Engineer: The target is a secreted protein, with this sequence: MLGVYKGLAVTLLMAVFCTSAIAEDGISGLAMDEIIGKIYDPSEPVSYEFFREIGLSDFHQVSSSRSLNIAFRSKAFKTRDQYAISFVEFRVPPELDKGVSFMYMELAPGRCYEVSKIKQKFALTPYVLPPNPHAPLADVSKDVFYKTNLGETSVYVKASSKGECLLGLTRSRN

The starting minibinder is: MREFTEEELEIIEEATDDVVEFQKDLGKNLDKEYVRAYTKYYFPMKKKEGKSDDDVLYALLRHFML

This is the structural model for those sequences.
């Protein structure tokens, strides 16, 4: 019994000494405001370096549509101010040196990041999903969507049904 | 109905699979035939606008994710 607890404590200490805090605890060095600010920066290219700057360094390749693009996904993590992120995914064209063309950040259930904080800094235009002639009416989402055009890319916000809490962010080429 | 080449059908199937798998990760279980039908409608329209195959996939991902 006591040996197990000592082993656990030693493991935690060694992890702290040997690696960055992000890799071991799944906690980013950045607060949510800082991460969102980087996602919205029109002068910042979406790249591997961009994801390292927001504190993500442990990605794995997911097995989808390899002839169209290659997708990488982070583990779940928390921001410095304790927002839970289920994952960040980014995608590159098959020629990996062409940079990141698509990213998505999914928030996990938990602390609500208020969309009003994003609206205070950035122009959010309500976004209506393009019509889908094959979609059943019963499946219409109650989520609210916003768009910001950054020139060659745009950021899309998915928010809870009253537009109060951030659910996810996408940035992609237009 | 428009006929697709074998190469076009392969790309459409890959994009459809990608969308379905991504939606599963978001907790949605969309019918694959439904997603395929939309992809067959959407893909050629966007290709005529000069979009690359991966840009069309990203637009599909946004459509089904958002």
């Amino acid at each position: 019994m006591l040996g197990v607890y000592k082993g656990l404590a030693v493991t935690l200490l060694m992890a702290v000494f040997c690696t960055s805090a992000i890799a071991e605890d799944g906690i980013s060095g950045l607060a949510m405001d800082e991460i969102i600010g980087k996602i919205y920066d029109p002068s910042e290219p979406v790249s591997y370096e961009f994801f390292r700057e927001i504190g993500l360094s442990d990605f794995h390749q997911v097995s989808s549509s390899r002839s169209l693009n290659i997708a990488f996904r982070s583990k779940a993590f928390k921001t410095r101010d304790q927002y839970a992120i289920s994952f960040v995914e980014f995608r590159v064209p098959p020629e990996l040196d062409k940079g990141v063309s698509f990213m998505y950040m999914e928030l996990a259930p938990g602390r609500c990041y208020e969309v009003s904080k994003i609206k205070q800094k950035f122009a959010l235009t309500p976004y209506v999903l393009p019509p889908n002639p094959h979609a059943p009416l019963a499946d219409v989402s109650k989520d609210v969507f916003y768009k910001t055009n950054l020139g060659e890319t745009s950021v899309y916000v998915k928010a809870s049904s009253k537009g109060e809490c951030l659910l996810g962010l996408t940035r992609s080429r237009n | 109905m428009r006929e697709f080449t074998e190469e076009e059908l392969e790309i459409i199937e890959e994009a459809t699979d990608d969308v379905v798998e991504f939606q599963k990760d978001l907790g949605k279980n969309l019918d694959k035939e439904y997603v395929r039908a939309y992809t067959k409608y959407y893909f050629p329209m966007k290709k005529k606008e000069g979009k690359s195959d991966d840009d069309v996939l990203y637009a599909l991902l946004r459509h089904f994710m958002l």

Analyst: All structures and effects here come from computational prediction, and none has been confirmed by experiment.

Engineer: I'm worried p.Asp54Met + p.Arg62Ile might wreck binding. Should I be?

Analyst: No, binding is predicted to improve, and this becomes the parent sequence. Both positions lie in the binder's third helix. Met54 gives up a salt bridge with target Arg173 to pack against target Asn69 and Pro93. Ile62 loses arginine's hydrogen bond to target Ser172, but keeps target Tyr156 and Thr170 and adds Phe102. A nonpolar side chain plausibly suits that aromatic patch, though neither substitution is tested alone.

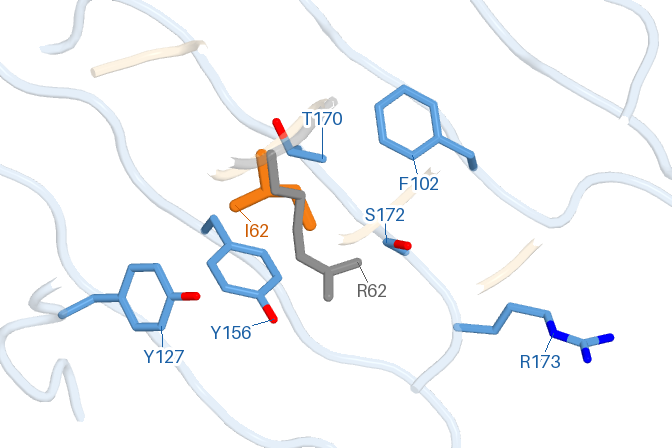
The p.Arg62Ile site with target Phe102, Tyr156, Thr170 and Ser172, showing the old side chain in gray, the new in orange and target residues in blue. These views use one predicted model apiece and draw its polar contacts as dashes; a bond that most other predictions lack is treated as absent in the text.

Engineer: Does the p.Asp18Trp + p.Asp55Glu variant enhance binding?

Analyst: No, predicted binding falls sharply, and no reliable complex emerges. In the parent sequence, Asp18 in the first helix pairs with target Arg91, and Asp55 with target Arg173. Tryptophan cannot form a salt bridge, and glutamate shifts the charge outward, so either could be responsible.

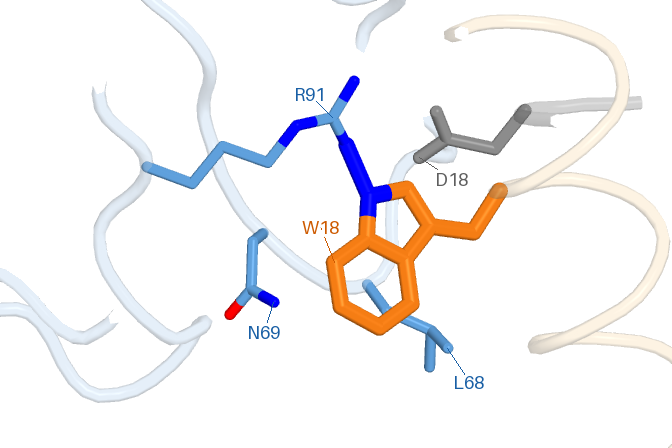
The p.Asp18Trp site with target Leu68, Asn69 and Arg91.

Engineer: How would p.Met65Gln change engagement with the target?

Analyst: It leaves predicted engagement about the same, so the parent sequence stays. Near the end of the third helix, Gln65 keeps methionine's contact with target Tyr104 and its backbone hydrogen bond to target Lys158. It loses target Phe102 and Phe145 but hydrogen-bonds to Thr170, which may compensate.

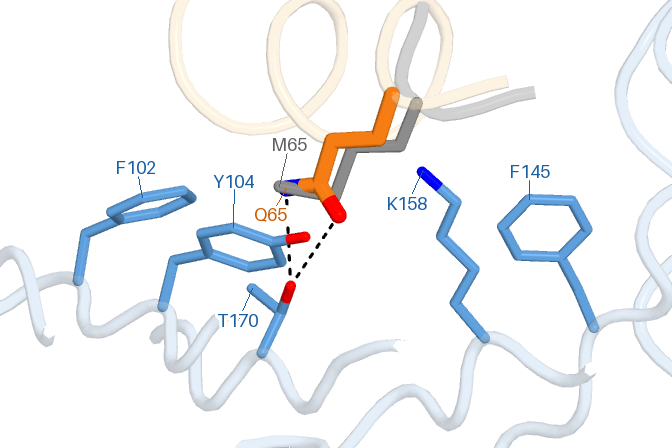
The p.Met65Gln site with target Phe102, Tyr104, Phe145, Lys158 and Thr170.

Engineer: Should I worry about p.Asp18Ile + p.Tyr42Trp + p.Met54Trp + p.Met65Ile?

Analyst: Yes, binding is predicted to worsen. Trp54 spreads over more of the target, including Leu68, Val92 and Pro94, while Trp42 in the second helix still rests on target Pro130. However, Ile18 trades the bridge to target Arg91 for packing on Ser65 and Leu68, and Ile65 loses target Phe145. The added bulk apparently fails to cover those losses.

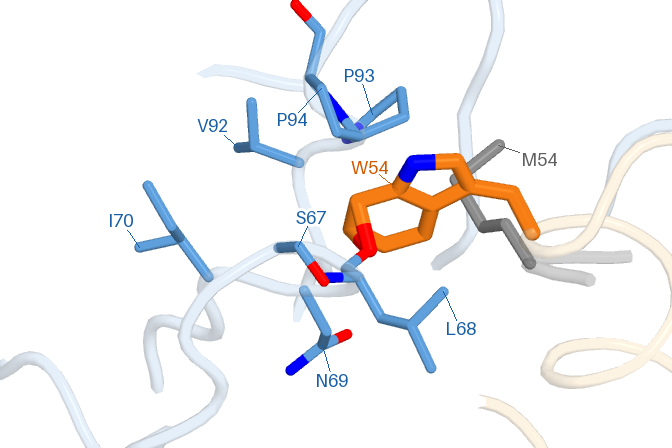
The p.Met54Trp site with target Leu68, Asn69, Val92, Pro93 and Pro94.

Engineer: Does p.Glu21Val + p.Asp25Glu + p.Leu61Tyr + p.His63Asn enhance binding?

Analyst: No, it greatly reduces predicted binding. Val21 only grazes the target, Glu25 keeps the salt bridge to target Arg73 without aspartate's packing, and Asn63 shifts from target Leu129 to Pro130. Tyr61 adds hydrogen bonds to target Asn69 and Arg91, yet binder residues 22, 54 and 58 all lose packing. The larger ring may crowd the interface, but that is an inference.

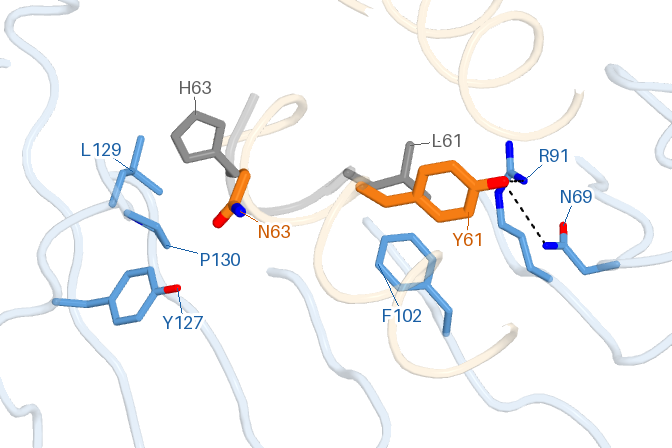
The p.Leu61Tyr + p.His63Asn sites with target Asn69, Arg91, Phe102, Leu129 and Pro130.

Engineer: How would p.Glu21Asn change engagement?

Analyst: Predicted engagement is essentially unchanged, and the substitution is not kept. Neither side chain at this first-helix position makes a lasting contact with the target, so the charge seems dispensable.

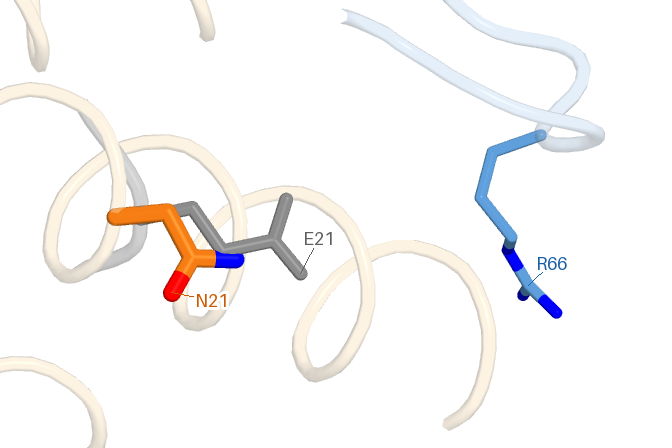
The p.Glu21Asn site with target Arg66.

Engineer: Might p.Phe22Tyr + p.Tyr41Leu + p.Asp55Leu + p.Tyr58Glu wreck binding?

Analyst: Yes, predicted binding is far worse, with no dependable placement on the target. In the parent sequence, Phe22 lies against target Glu89 and Tyr104, Tyr41 against target Pro133, and Tyr58 against target Arg91, Ser101 and Phe102. All three rings are altered and Asp55 loses the charge that pairs with target Arg173, so the cause cannot be isolated.

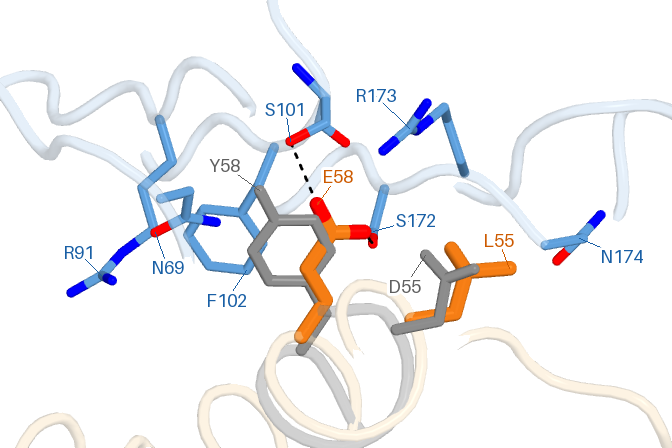
The p.Tyr58Glu + p.Asp55Leu sites with target Arg91, Ser101, Phe102 and Arg173.

Engineer: Does the p.Glu21Asp + p.Ala37Ile + p.Tyr42Ile + p.Asp55Ile variant enhance binding?

Analyst: No, predicted binding drops steeply, again without a trustworthy complex. Glu21 has no stable partner to lose, but Ala37 touches target His134 and Tyr42 touches target Pro130. Branched isoleucines may fit poorly there. This is also another failed combination that replaces Asp55, casting suspicion on disturbing its bridge to target Arg173.

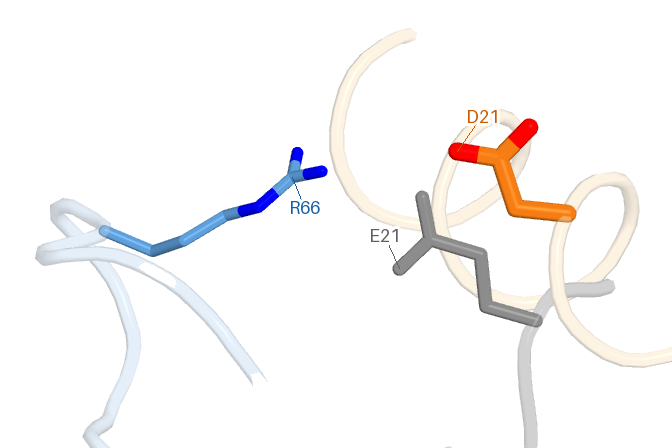
The p.Glu21Asp site with target Arg66, the variant overlaid on the parent sequence's pose.

Engineer: How would p.Glu14Gln change engagement?

Analyst: It weakens predicted engagement. Glu14, in the first helix, hydrogen-bonds to the side chain of target Ser67 and the backbone of Ser67 and Leu68, and packs against Arg66 and Leu68. Glutamine is nearly the same size but only brushes that loop. The carboxylate, a strong hydrogen-bond acceptor, is probably what holds it.

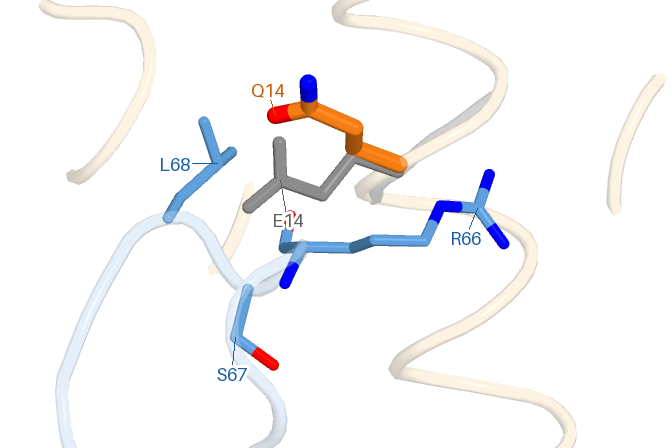
The p.Glu14Gln site with target Arg66, Ser67 and Leu68.

Engineer: I'm worried about p.Glu14Gly + p.Ala37Gly. Should I be?

Analyst: Yes, binding is expected to worsen. Gly14 forfeits the same hydrogen bonds, and Gly37 hardly reaches target His134. Glycine also tends to destabilize helices, which may add to the cost.

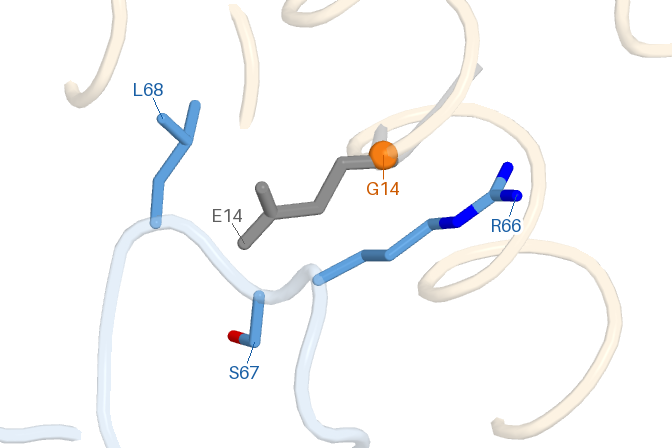
The p.Glu14Gly site with target Arg66, Ser67 and Leu68.

Engineer: Does p.Leu26Ile + p.Ala37Lys + p.Tyr58Asn + p.Leu66Gln enhance binding?

Analyst: Yes, predicted binding improves, making this the new parent sequence. Ile26 packs against target Glu106 as well as Phe87. Asn58 gives up packing on target Arg91 but keeps Phe102 and the hydrogen bond to Ser101. At the binder's tail, Gln66 retains target Leu129 and Phe145 and adds a hydrogen bond to the Leu129 backbone. Lys37 scarcely meets target His134. Binder Lys28 also no longer sits near target Lys158, possibly easing repulsion. The gain belongs to the whole set.

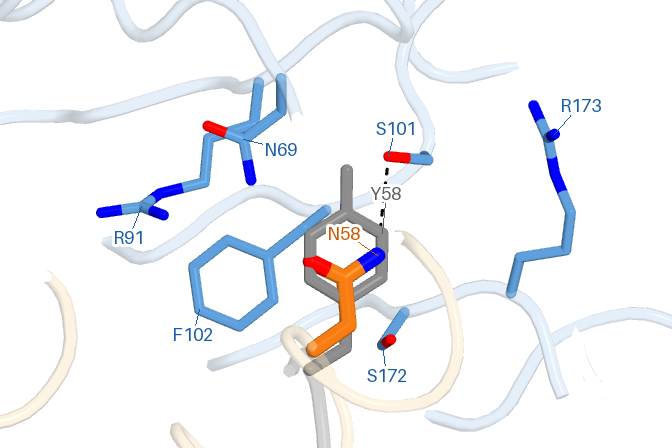
The p.Tyr58Asn site with target Asn69, Arg91, Ser101 and Phe102.

Engineer: How would p.Met65Gln change engagement in this parent sequence?

Analyst: Predicted engagement again stays about level, so methionine remains. Met65 now packs against target Tyr104 and Phe145, and glutamine keeps only Phe145. The position seems to tolerate a flexible side chain of similar length, even a polar one.

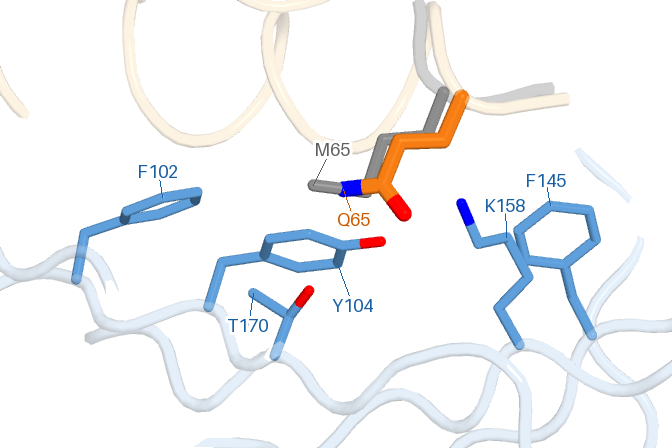
The p.Met65Gln site with target Tyr104 and Phe145.

Engineer: Should I worry about p.Glu14Arg + p.Ala15Tyr + p.Ile62Met + p.Gln66Ser?

Analyst: Yes, binding is predicted to be much worse. Arg14 swaps glutamate's hydrogen bonds for one to the backbone of target Arg66. Met62 loses target Phe102, and the short Ser66 loses target Phe145 and the bond to Leu129. Tyr15 settles against target Leu68, and binder Glu10 and Asp17 form salt bridges to target Arg66, but these apparently cannot replace what is lost.

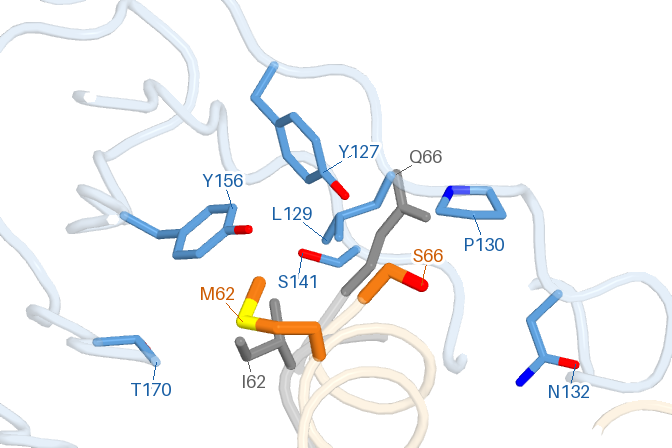
The p.Gln66Ser + p.Ile62Met sites with target Leu129, Ser141, Tyr156 and Thr170.

Engineer: Does the p.Glu21Arg + p.Lys37Ser + p.Met54Asn + p.Leu57Phe variant enhance binding?

Analyst: No, it reduces predicted binding. Arg21 hydrogen-bonds to the backbone of target Val62 but brings positive charge near target Arg91, a possible penalty. Ser37, like lysine, only skims target His134. Asn54 keeps target Pro93, loses Asn69 and hydrogen-bonds to Ser101, while Phe57 adds target Asn69 to its contact with Leu68.

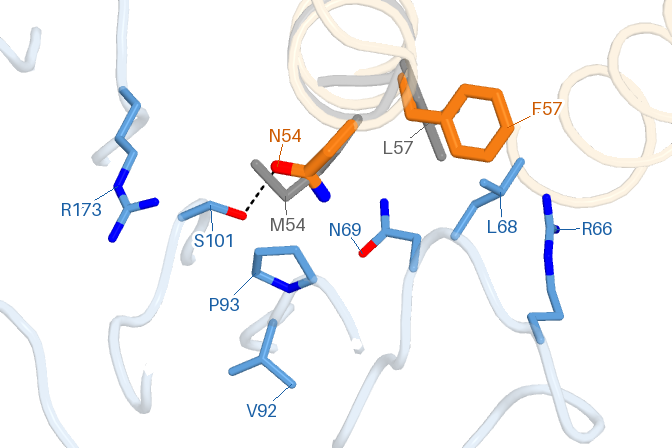
The p.Met54Asn + p.Leu57Phe sites with target Leu68, Asn69, Pro93 and Ser101.

Engineer: How would p.Tyr38Ile + p.Met65Tyr change engagement?

Analyst: It weakens predicted engagement. Ile38 sits more closely against target Asn132, and Tyr65 leaves target Phe145 to reach Phe87, Glu89, Phe102 and Tyr104, hydrogen-bonding to Glu89. Meanwhile binder Phe22 loses target Phe102 and Tyr104, which suggests the new ring competes for a surface already occupied.

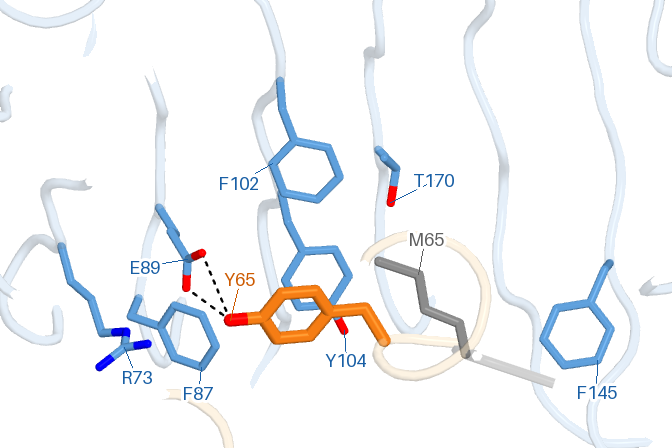
The p.Met65Tyr site with target Phe87, Glu89, Phe102, Tyr104 and Phe145.

Engineer: Might p.Asp18Lys + p.Ile26Phe + p.Asn58Met + p.Gln66Phe wreck binding?

Analyst: Yes, predicted binding is far poorer, and no credible complex forms. Lysine puts a positive charge where Asp18 pairs with target Arg91. Met58 and Phe66 lack the amides that bond to target Ser101 and Leu129, and Phe26 adds bulk where isoleucine meets target Phe87. Any of these could contribute.

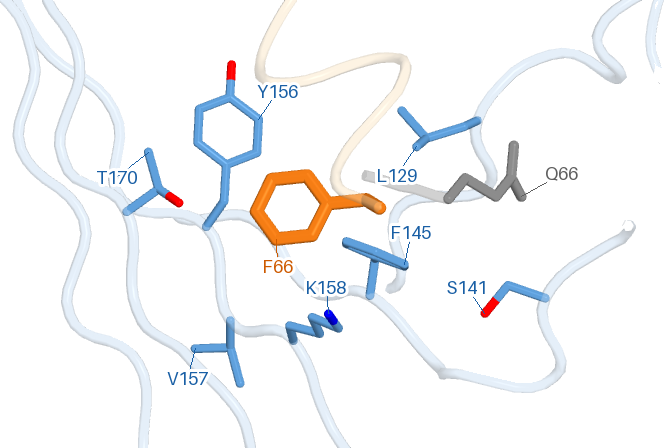
The p.Gln66Phe site with target Leu129 and Phe145, the variant overlaid on the parent sequence's pose.

Engineer: Does p.Met54Ser enhance binding?

Analyst: Yes, it enhances predicted binding and becomes the parent sequence. Serine gives up packing on target Asn69 and Ser101, keeps Pro93, and hydrogen-bonds to the backbone of target Leu68. Binder Asn58 also gains a hydrogen bond to target Asn69. A small hydroxyl side chain may let these polar groups meet, and this time the gain traces to one substitution.

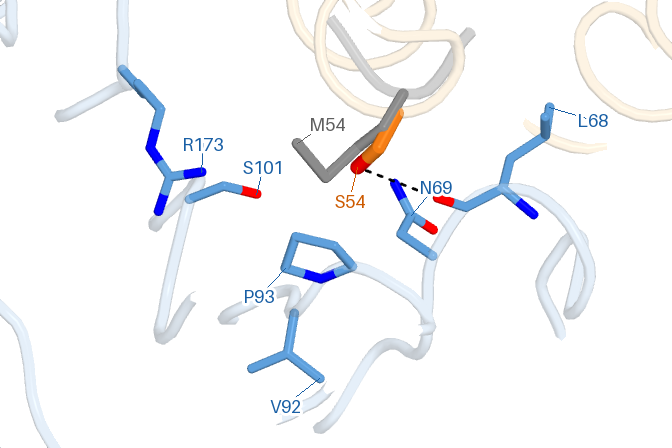
The p.Met54Ser site with target Leu68, Asn69, Pro93 and Ser101.

Engineer: How would p.Asp18Glu + p.Asn58Tyr change engagement?

Analyst: It weakens predicted engagement. Glu18 keeps the bridge to target Arg91 and adds contacts with target Ser64, Ser65 and Asn69. Tyr58 packs more broadly but loses asparagine's hydrogen bonds to target Asn69 and Ser101. Those bonds may matter more, although the contacts alone do not settle it.

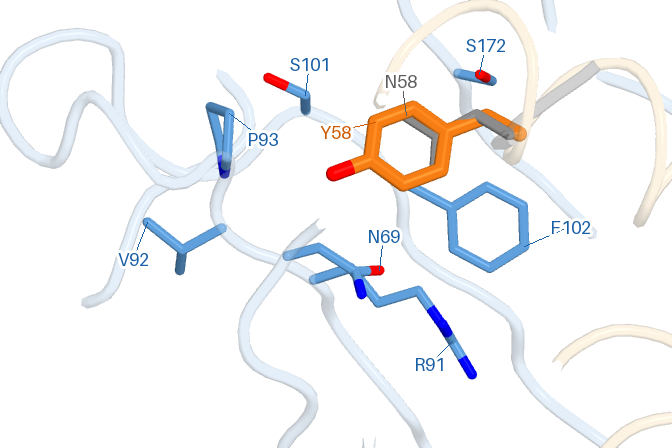
The p.Asn58Tyr site with target Asn69, Arg91, Ser101 and Phe102.

Engineer: Which design comes out best overall?

Analyst: The one carrying p.Leu26Ile + p.Ala37Lys + p.Asp54Ser + p.Tyr58Asn + p.Arg62Ile + p.Leu66Gln. It is predicted to bind far better than the start, with a confidently modelled interface. Its sequence is: MREFTEEELEIIEEATDDVVEFQKDIGKNLDKEYVRKYTKYYFPMKKKEGKSDSDVLNALLIHFMQ

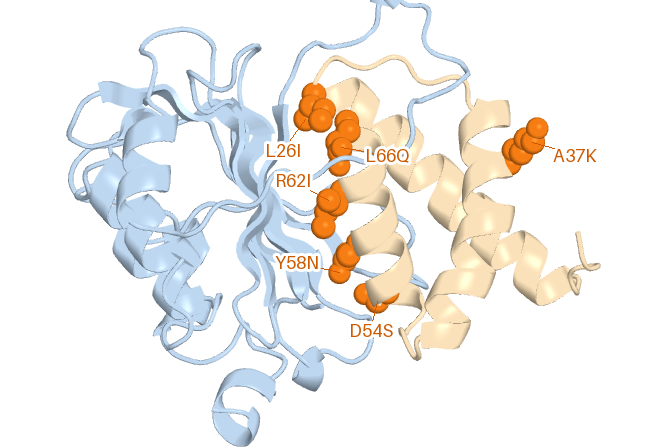
The final complex, with the target pale blue, the binder pale orange and side chains that differ from the start as orange spheres.

Engineer: What does this target want from a binder?

Analyst: The predictions favor acidic side chains along the binder's first helix: Glu14 at the target's Ser67 loop, Asp18 against target Arg91 and Asp25 against target Arg73. Only Glu14 is tested alone. Asp55 also looks worth keeping, since every combination replacing it fares badly, although its salt bridge is not among the final contacts.

On the target's strands, they favor nonpolar packing, with binder Phe22, Ile26, Leu61, Ile62 and Met65 covering target Phe87, Phe102, Tyr104, Phe145 and Tyr156. Around that patch, they favor hydrogen bonds from a small Ser54, a compact Asn58 and the longer Gln66. Binder position 21 tolerates asparagine, and 65 tolerates glutamine.

They disfavor removing the first helix's acidic anchors and, less certainly, putting positive charge near target Arg91 or large rings at binder positions 54, 61 and 65, where extra contacts come with losses elsewhere.